The target is the outer membrane lipoprotein carrier protein LolA from Ahniella.

Target sequence: MISGKRLVLILLALSLEWPSGAASATTIESLVAGLKREPPVHEPFAEFRFSRFTKKPAQSRGELQYLGPTHLVRAVQTPRPEQSTIANGMITIERPGQSKRQYALKRVPALAALLDSVTGLLGGDLARLQAGFAIESSDLESGFRLSLIPKQAAMQKRLSRIDVLGQGPHVHCLAFVEPDHEQSLLVLGDRVATLPADVTTVDALTQFCQKP

Starting minibinder sequence: SKKEEYEKLRERLEEVAIARAGFFVVNLAELKEGFKSFYESLVELMESAESEEEKEKAEELKELLKEIYEYYKEYYGEEGLKDIEGIMEELLE

Predicted complex (target, then binder):
Amino acid sequence: MISGKRLVLILLALSLEWPSGAASATTIESLVAGLKREPPVHEPFAEFRFSRFTKKPAQSRGELQYLGPTHLVRAVQTPRPEQSTIANGMITIERPGQSKRQYALKRVPALAALLDSVTGLLGGDLARLQAGFAIESSDLESGFRLSLIPKQAAMQKRLSRIDVLGQGPHVHCLAFVEPDHEQSLLVLGDRVATLPADVTTVDALTQFCQKP
Amino acid sequence: SKKEEYEKLRERLEEVAIARAGFFVVNLAELKEGFKSFYESLVELMESAESEEEKEKAEELKELLKEIYEYYKEYYGEEGLKDIEGIMEELLE
Repeated sequence: MISGKRLVLILLALSLEWPSGAASATTIESLVAGLKREPPVHEPFAEFRFSRFTKKPAQSRGELQYLGPTHLVRAVQTPRPEQSTIANGMITIERPGQSKRQYALKRVPALAALLDSVTGLLGGDLARLQAGFAIESSDLESGFRLSLIPKQAAMQKRLSRIDVLGQGPHVHCLAFVEPDHEQSLLVLGDRVATLPADVTTVDALTQFCQKP
Repeated sequence: SKKEEYEKLRERLEEVAIARAGFFVVNLAELKEGFKSFYESLVELMESAESEEEKEKAEELKELLKEIYEYYKEYYGEEGLKDIEGIMEELLE
């Protein structure tokens, strides 16, 4: 009469593992520098504008063109073709069947600062971003989030923060969060083609932005 | 002066037109209040226009307001701007 006990007690060793996603200040510097794109850059975009006054977000789709630190094109294809060009301190707006409109960028300082943030990100220019924003990093299960907090009062009236969601050297999305908690999300790159057809919430779109 | 009033309204309209280039659009609540203000200002200028020059300036501002309104109506959908649709279409049609 033989009873065999094969109970192996594995003692769990205490491990002093660092928290997942711990980052240093040099990591933020390296992260922003790694986002640098060499112009010309052509990226598909989809923009979603959420408002409490609409059942579904407003959408536009087209192509973003980063042609240099002071040269950006927003070429909207849907819902109606329109091109906005920022170059030489000017904004040119062209819509088929309408006269071209041209304006000095300096007339809207908050817009100028916002465009500096977009070109600063695509140019990998941390100093340019820090001139206008305090930069915070938040932990994500995968990828990164950078929060750009405006320093200037004129910008603060329009924008509480920009959240940059991405992974590795790639920006997936920008979220523009306003003081009244309304927001727009800009989706960039080839992932635009895989957007679900029925995105209706900020949370669903944010989850999409965080995917690898 | 009237000249200053035309220039002030043009500047306000152009700021709203420019904002669409920024990858997000003007806040919808602020935009609706802005359109009500633009309507009131433009009607006042059109009713007080006496010279041919003043009438031409008022028509230029009306065309600019129409372009801006049509853009944002399409962007936010008719649902988003429905509560000001009546006054805007009466003025601009």

All structures and outcomes were computed rather than measured, with each variant judged by how a predictive model rated its interface.

## Variant 1: positions 11 and 23

With Glu11Arg and Phe23Gln, the binder greatly underperformed the starting design, its template, in silico. Its loop residue Phe23 had nestled among LolA's Leu64, Leu72, Arg74, Leu115 and Leu186, whereas Glu11 in helix 1 had only grazed the target's Arg107. The variant could not be placed reliably, plausibly because a polar amide is a poor match for a leucine-lined pocket.

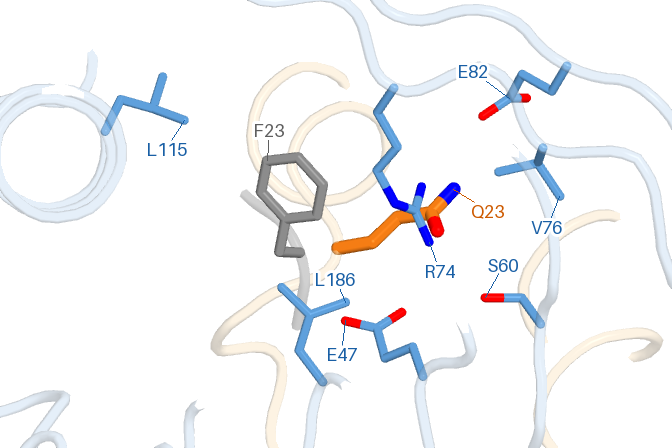
Phe23Gln overlaid on the template's pose near LolA's Arg74, Leu115 and Leu186, with the old side chain gray, the new one orange and target residues blue. Each close-up shows one of several predicted models, with close polar atoms joined by dashes; the text follows the consensus of the predictions, so the two can differ.

## Variant 2: positions 20 and 24

Predicted binding was sharply reduced by Arg20Ala and Phe24Trp. Arg20, in helix 1, had formed a salt bridge with LolA's Glu82 and a backbone hydrogen bond to its Arg74. The binder's loop residue Phe24 had rested against the target's Leu114 and Phe176. No dependable pose emerged, and either the lost charge or the bulkier ring could have been responsible.

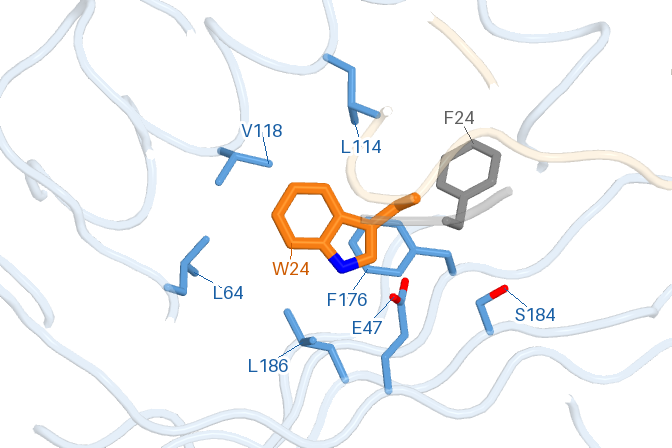
Phe24Trp with LolA's Leu114, Val118 and Phe176.

## Variant 3: positions 23 and 71

Phe23Gln with Tyr71Ser was predicted to destabilize the complex severely. Gln23 hydrogen-bonded to LolA's Arg74 but gave up the leucine contacts. In helix 3, Ser71 scarcely reached the target's Glu82 and Arg95, against which the tyrosine had lain. New backbone hydrogen bonds elsewhere apparently could not compensate for the lost packing.

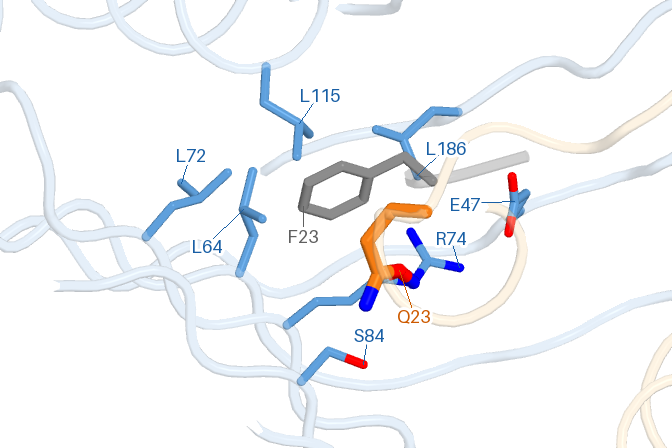
Phe23Gln among LolA's Leu64, Leu72, Arg74 and Leu115.

## Variant 4: positions 20 and 29

The variant carrying Arg20Asn and Ala29Lys underperformed by a wide margin in silico. Short, neutral Asn20 lost the salt bridge to LolA's Glu82 and the contact with its Ile93. In helix 2, Lys29 touched the target's Phe53 as alanine had, but brought a positive charge close to the target's Arg52. Lost attraction and added repulsion may both have contributed.

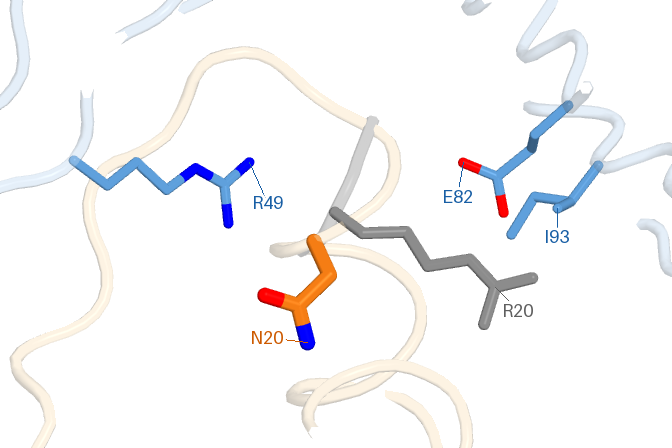
Arg20Asn with LolA's Arg49, Glu82 and Ile93.

## Variant 5: positions 15 and 23

Glu15Asp and Phe23Leu left predicted binding essentially unchanged, and the template was retained. Leu23 kept contact with LolA's Leu186 and otherwise shifted to its Glu47, Phe176 and Ser184. In helix 1, Asp15 formed a salt bridge with the target's Arg107, which glutamate had only brushed. Position 23 thus seemed to need hydrophobicity more than aromaticity, although the new ion pair could have masked a cost.

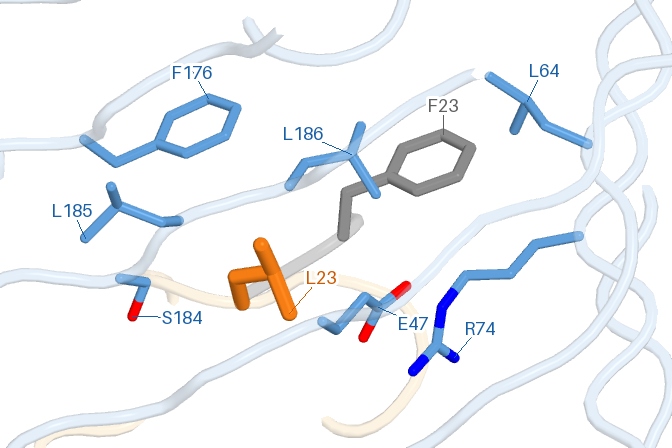
Phe23Leu with LolA's Glu47, Phe176, Ser184 and Leu186.

## Variant 6: positions 23 and 79

Together, Phe23Asp and Glu79Gln greatly reduced predicted binding, leaving no credible pose. Glu79, in helix 4, had lain against LolA's Lys55, where a negative charge may have helped. The likelier liability was Asp23, since burying a carboxylate among leucines strips away its water with little in return.

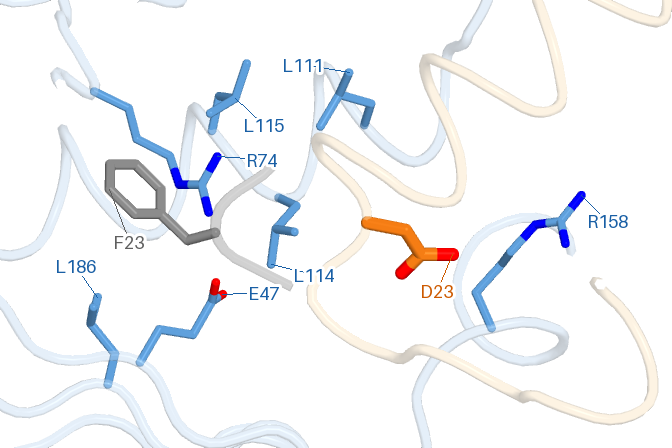
Phe23Asp overlaid on the template's pose near LolA's Arg74, Leu115 and Leu186.

## Variant 7: positions 28 and 76

A large destabilization was predicted for Leu28Ile with Tyr76Asn. Leu28 in helix 2 had contacted LolA's Ser51 and Phe53. Tyr76 in helix 3 had leaned on the target's Arg49 and Ala58, hydrogen-bonding to the arginine. Asparagine probably lacked the reach for this, and β-branched isoleucine suits helices less well than leucine, but the pose was too uncertain to test either explanation.

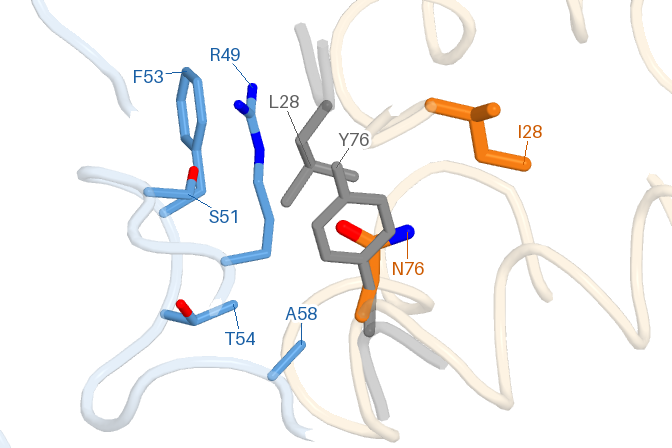
Tyr76Asn and Leu28Ile overlaid on the template's pose near LolA's Arg49, Ser51, Phe53 and Ala58.

## Variant 8: positions 20 and 25

Arg20His combined with Val25Ala underperformed heavily in silico and gave no trustworthy placement. The loop residue Val25 had made only glancing contact with LolA's Arg49 and Glu178, so suspicion fell mainly on the binder's position 20. Histidine, shorter than arginine and mostly uncharged, would be a poor partner for the target's Glu82.

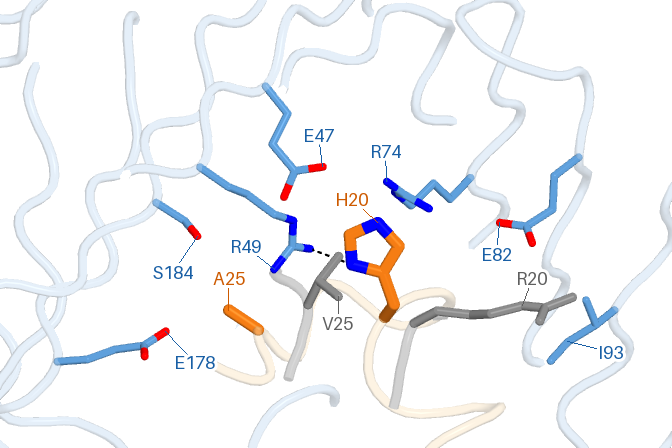
Arg20His and Val25Ala with LolA's Arg49, Arg74, Glu82 and Glu178.

## Variant 9: positions 23 and 24

Phe23Arg and Phe24Lys were predicted to destabilize the complex strongly. The two rings had engaged a hydrophobic surface that included LolA's Leu64, Leu114, Leu115 and Phe176, and without them the binder found no well-defined position. Adjacent cations were presumably costly to bury there, especially near the target's Arg74.

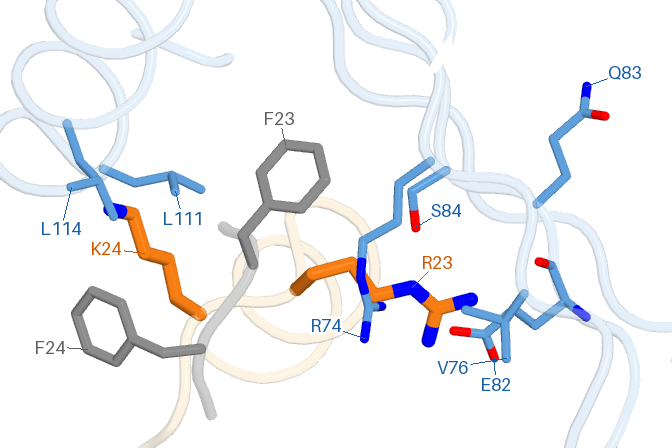
Phe23Arg and Phe24Lys overlaid on the template's pose near LolA's Arg74, Glu82, Leu111 and Leu114.

## Variant 10: positions 24 and 29

With Phe24Met and Ala29Val, predicted binding was much reduced, and no reliable pose was obtained. Both substitutions preserved hydrophobicity, suggesting that shape also mattered. Flexible methionine may have fitted LolA's Leu114 and Phe176 less well than a flat ring, or valine may have crowded the target's Phe53 where alanine had sat.

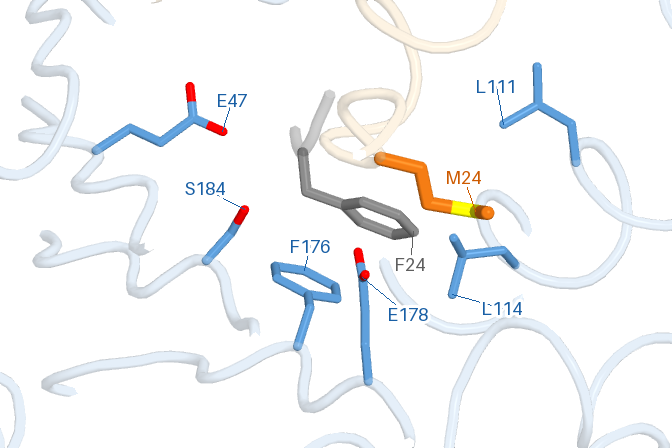
Phe24Met with LolA's Leu111, Leu114 and Phe176.

## Variant 11: positions 64 and 79

Leu64Asp with Glu79Gln underperformed the template in silico. Asp64 gained a salt bridge to LolA's Arg101, which leucine had hardly reached, while Gln79 kept only a tenuous contact with the target's Lys55. That loosening, or aspartate's low helical propensity in helix 3, may have outweighed the new ion pair. The loss was milder than in variant 6, which shared Glu79Gln, further implicating Phe23Asp there.

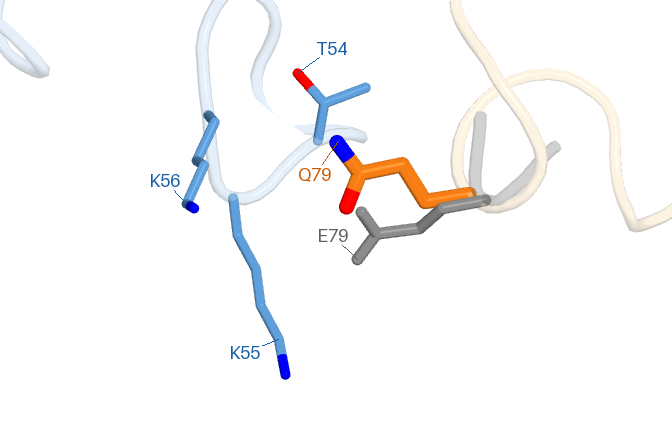
Glu79Gln with LolA's Thr54, Lys55 and Lys56.

## Variant 12: positions 15 and 67

Glu15Lys and Glu67Ser brought a steep reduction in predicted binding. Glu67 in helix 3 had formed a salt bridge with LolA's Arg101, and the binder's Glu15 had sat at the edge of the target's Arg107. The new pose was unresolved, but removing one acid and reversing the charge of another probably spoiled the match to these arginines.

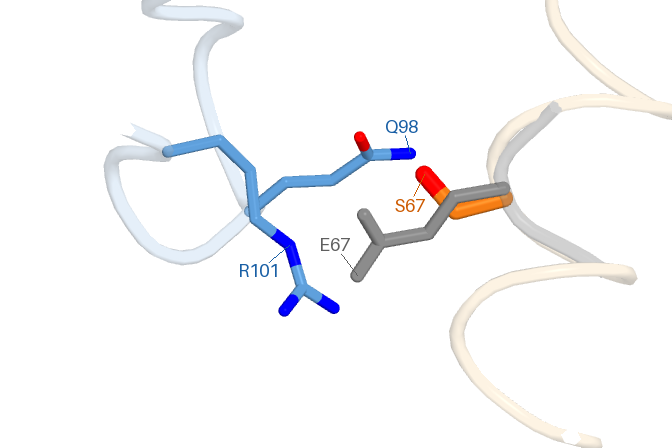
Glu67Ser overlaid on the template's pose near LolA's Gln98 and Arg101.

## Variant 13: positions 18 and 25

The variant with Ile18Val and Val25Pro outperformed the starting design in silico and became the template. Although smaller, Val18 in helix 1 kept isoleucine's contacts with LolA's Tyr103 and Val108 and also reached its Ile91 and Leu111, suggesting closer seating. Pro25 replaced a marginally engaged valine and settled against the target's Glu47, and its ring may have stiffened the loop bearing the two phenylalanines. The gain, which could not be assigned to either substitution alone, came despite the loss of a salt bridge between the binder's Glu14 and LolA's Arg107.

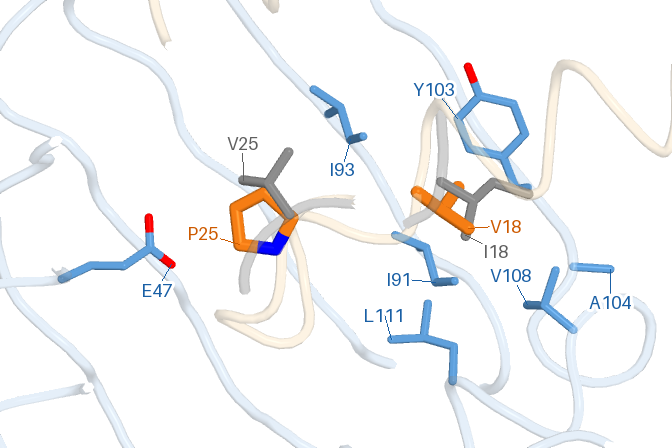
Ile18Val and Val25Pro with LolA's Glu47, Ile91, Tyr103, Val108 and Leu111.

## Variant 14: positions 19 and 28

On the new template, Ala19Ile and Leu28Phe were predicted to be highly destabilizing, and neither was kept. Ala19 in helix 1 had skimmed LolA's Leu111, whereas isoleucine met the target's Arg158. Position 28 exchanged LolA's Ser51 for its Phe53. The binder's Arg20 also lost its backbone hydrogen bond to the target's Arg74, so the added bulk may have displaced helix 1. Other contacts were gained, however, and the size of the loss remained unexplained.

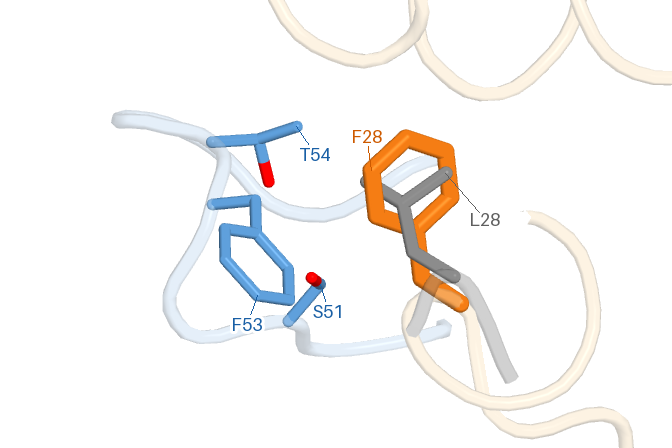
Leu28Phe with LolA's Ser51, Phe53 and Thr54.

## Variant 15: positions 44 and 80

Predicted binding was improved by Glu44Lys and Gly80Asn, and both were carried forward. In helix 4, Asn80 rested against LolA's Thr54, which glycine had scarcely touched. The binder's Glu74 gained contact with the target's Pro79, while Leu28 of the binder parted from LolA's Ser51. Position 44 in helix 2 had no persistent target contact before or after. Asn80 offered the more direct explanation, though an indirect effect of Lys44 could not be excluded.

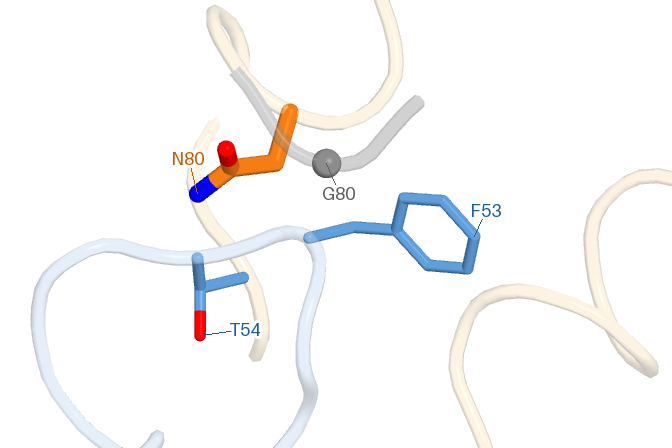
Gly80Asn with LolA's Phe53 and Thr54.

## The resulting design

The best design was variant 15, which combined Ile18Val, Val25Pro, Glu44Lys and Gly80Asn and far outperformed the starting design in silico.

Final sequence: SKKEEYEKLRERLEEVAVARAGFFPVNLAELKEGFKSFYESLVKLMESAESEEEKEKAEELKELLKEIYEYYKEYYGEENLKDIEGIMEELLE

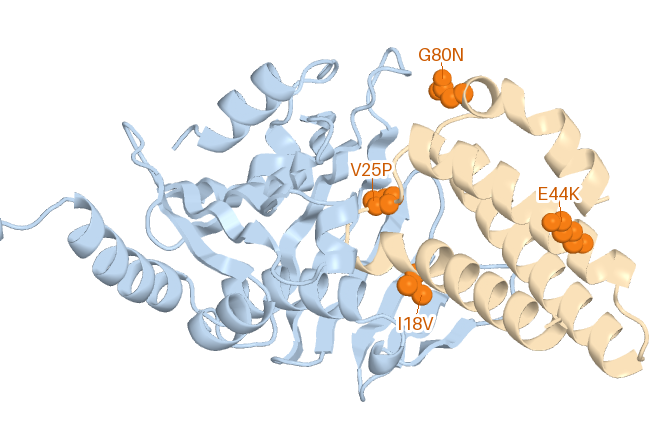
The final complex, with LolA pale blue, the binder pale orange and the side chains introduced by Ile18Val, Val25Pro, Glu44Lys and Gly80Asn as orange spheres.

## What the predictions favored

Because substitutions came in pairs, preferences at single positions remained inferences. The predictions favored a hydrophobic binder loop set against LolA's leucines and Phe176, with phenylalanine or possibly leucine at position 23 and phenylalanine at 24. Valine at 18 with proline at 25 was preferred, as was asparagine at 80 with lysine at 44.

Around this core, the favored binder paired its Arg20 with LolA's Glu82, and its Glu67 with LolA's Arg101. Its tyrosines at 71 and 76 lay against the target's Arg95 and Arg49, respectively. Its Glu30 and Glu74 formed further modelled salt bridges to target arginines, but were never varied.

The predictions argued against polar or charged residues at binder position 23, replacement of Arg20 or Phe24, and shortening of Tyr71 or Tyr76. More tentatively, they disfavored extra bulk at 19 and 29, replacement of Leu28, and lost acids or added lysines facing LolA's basic residues.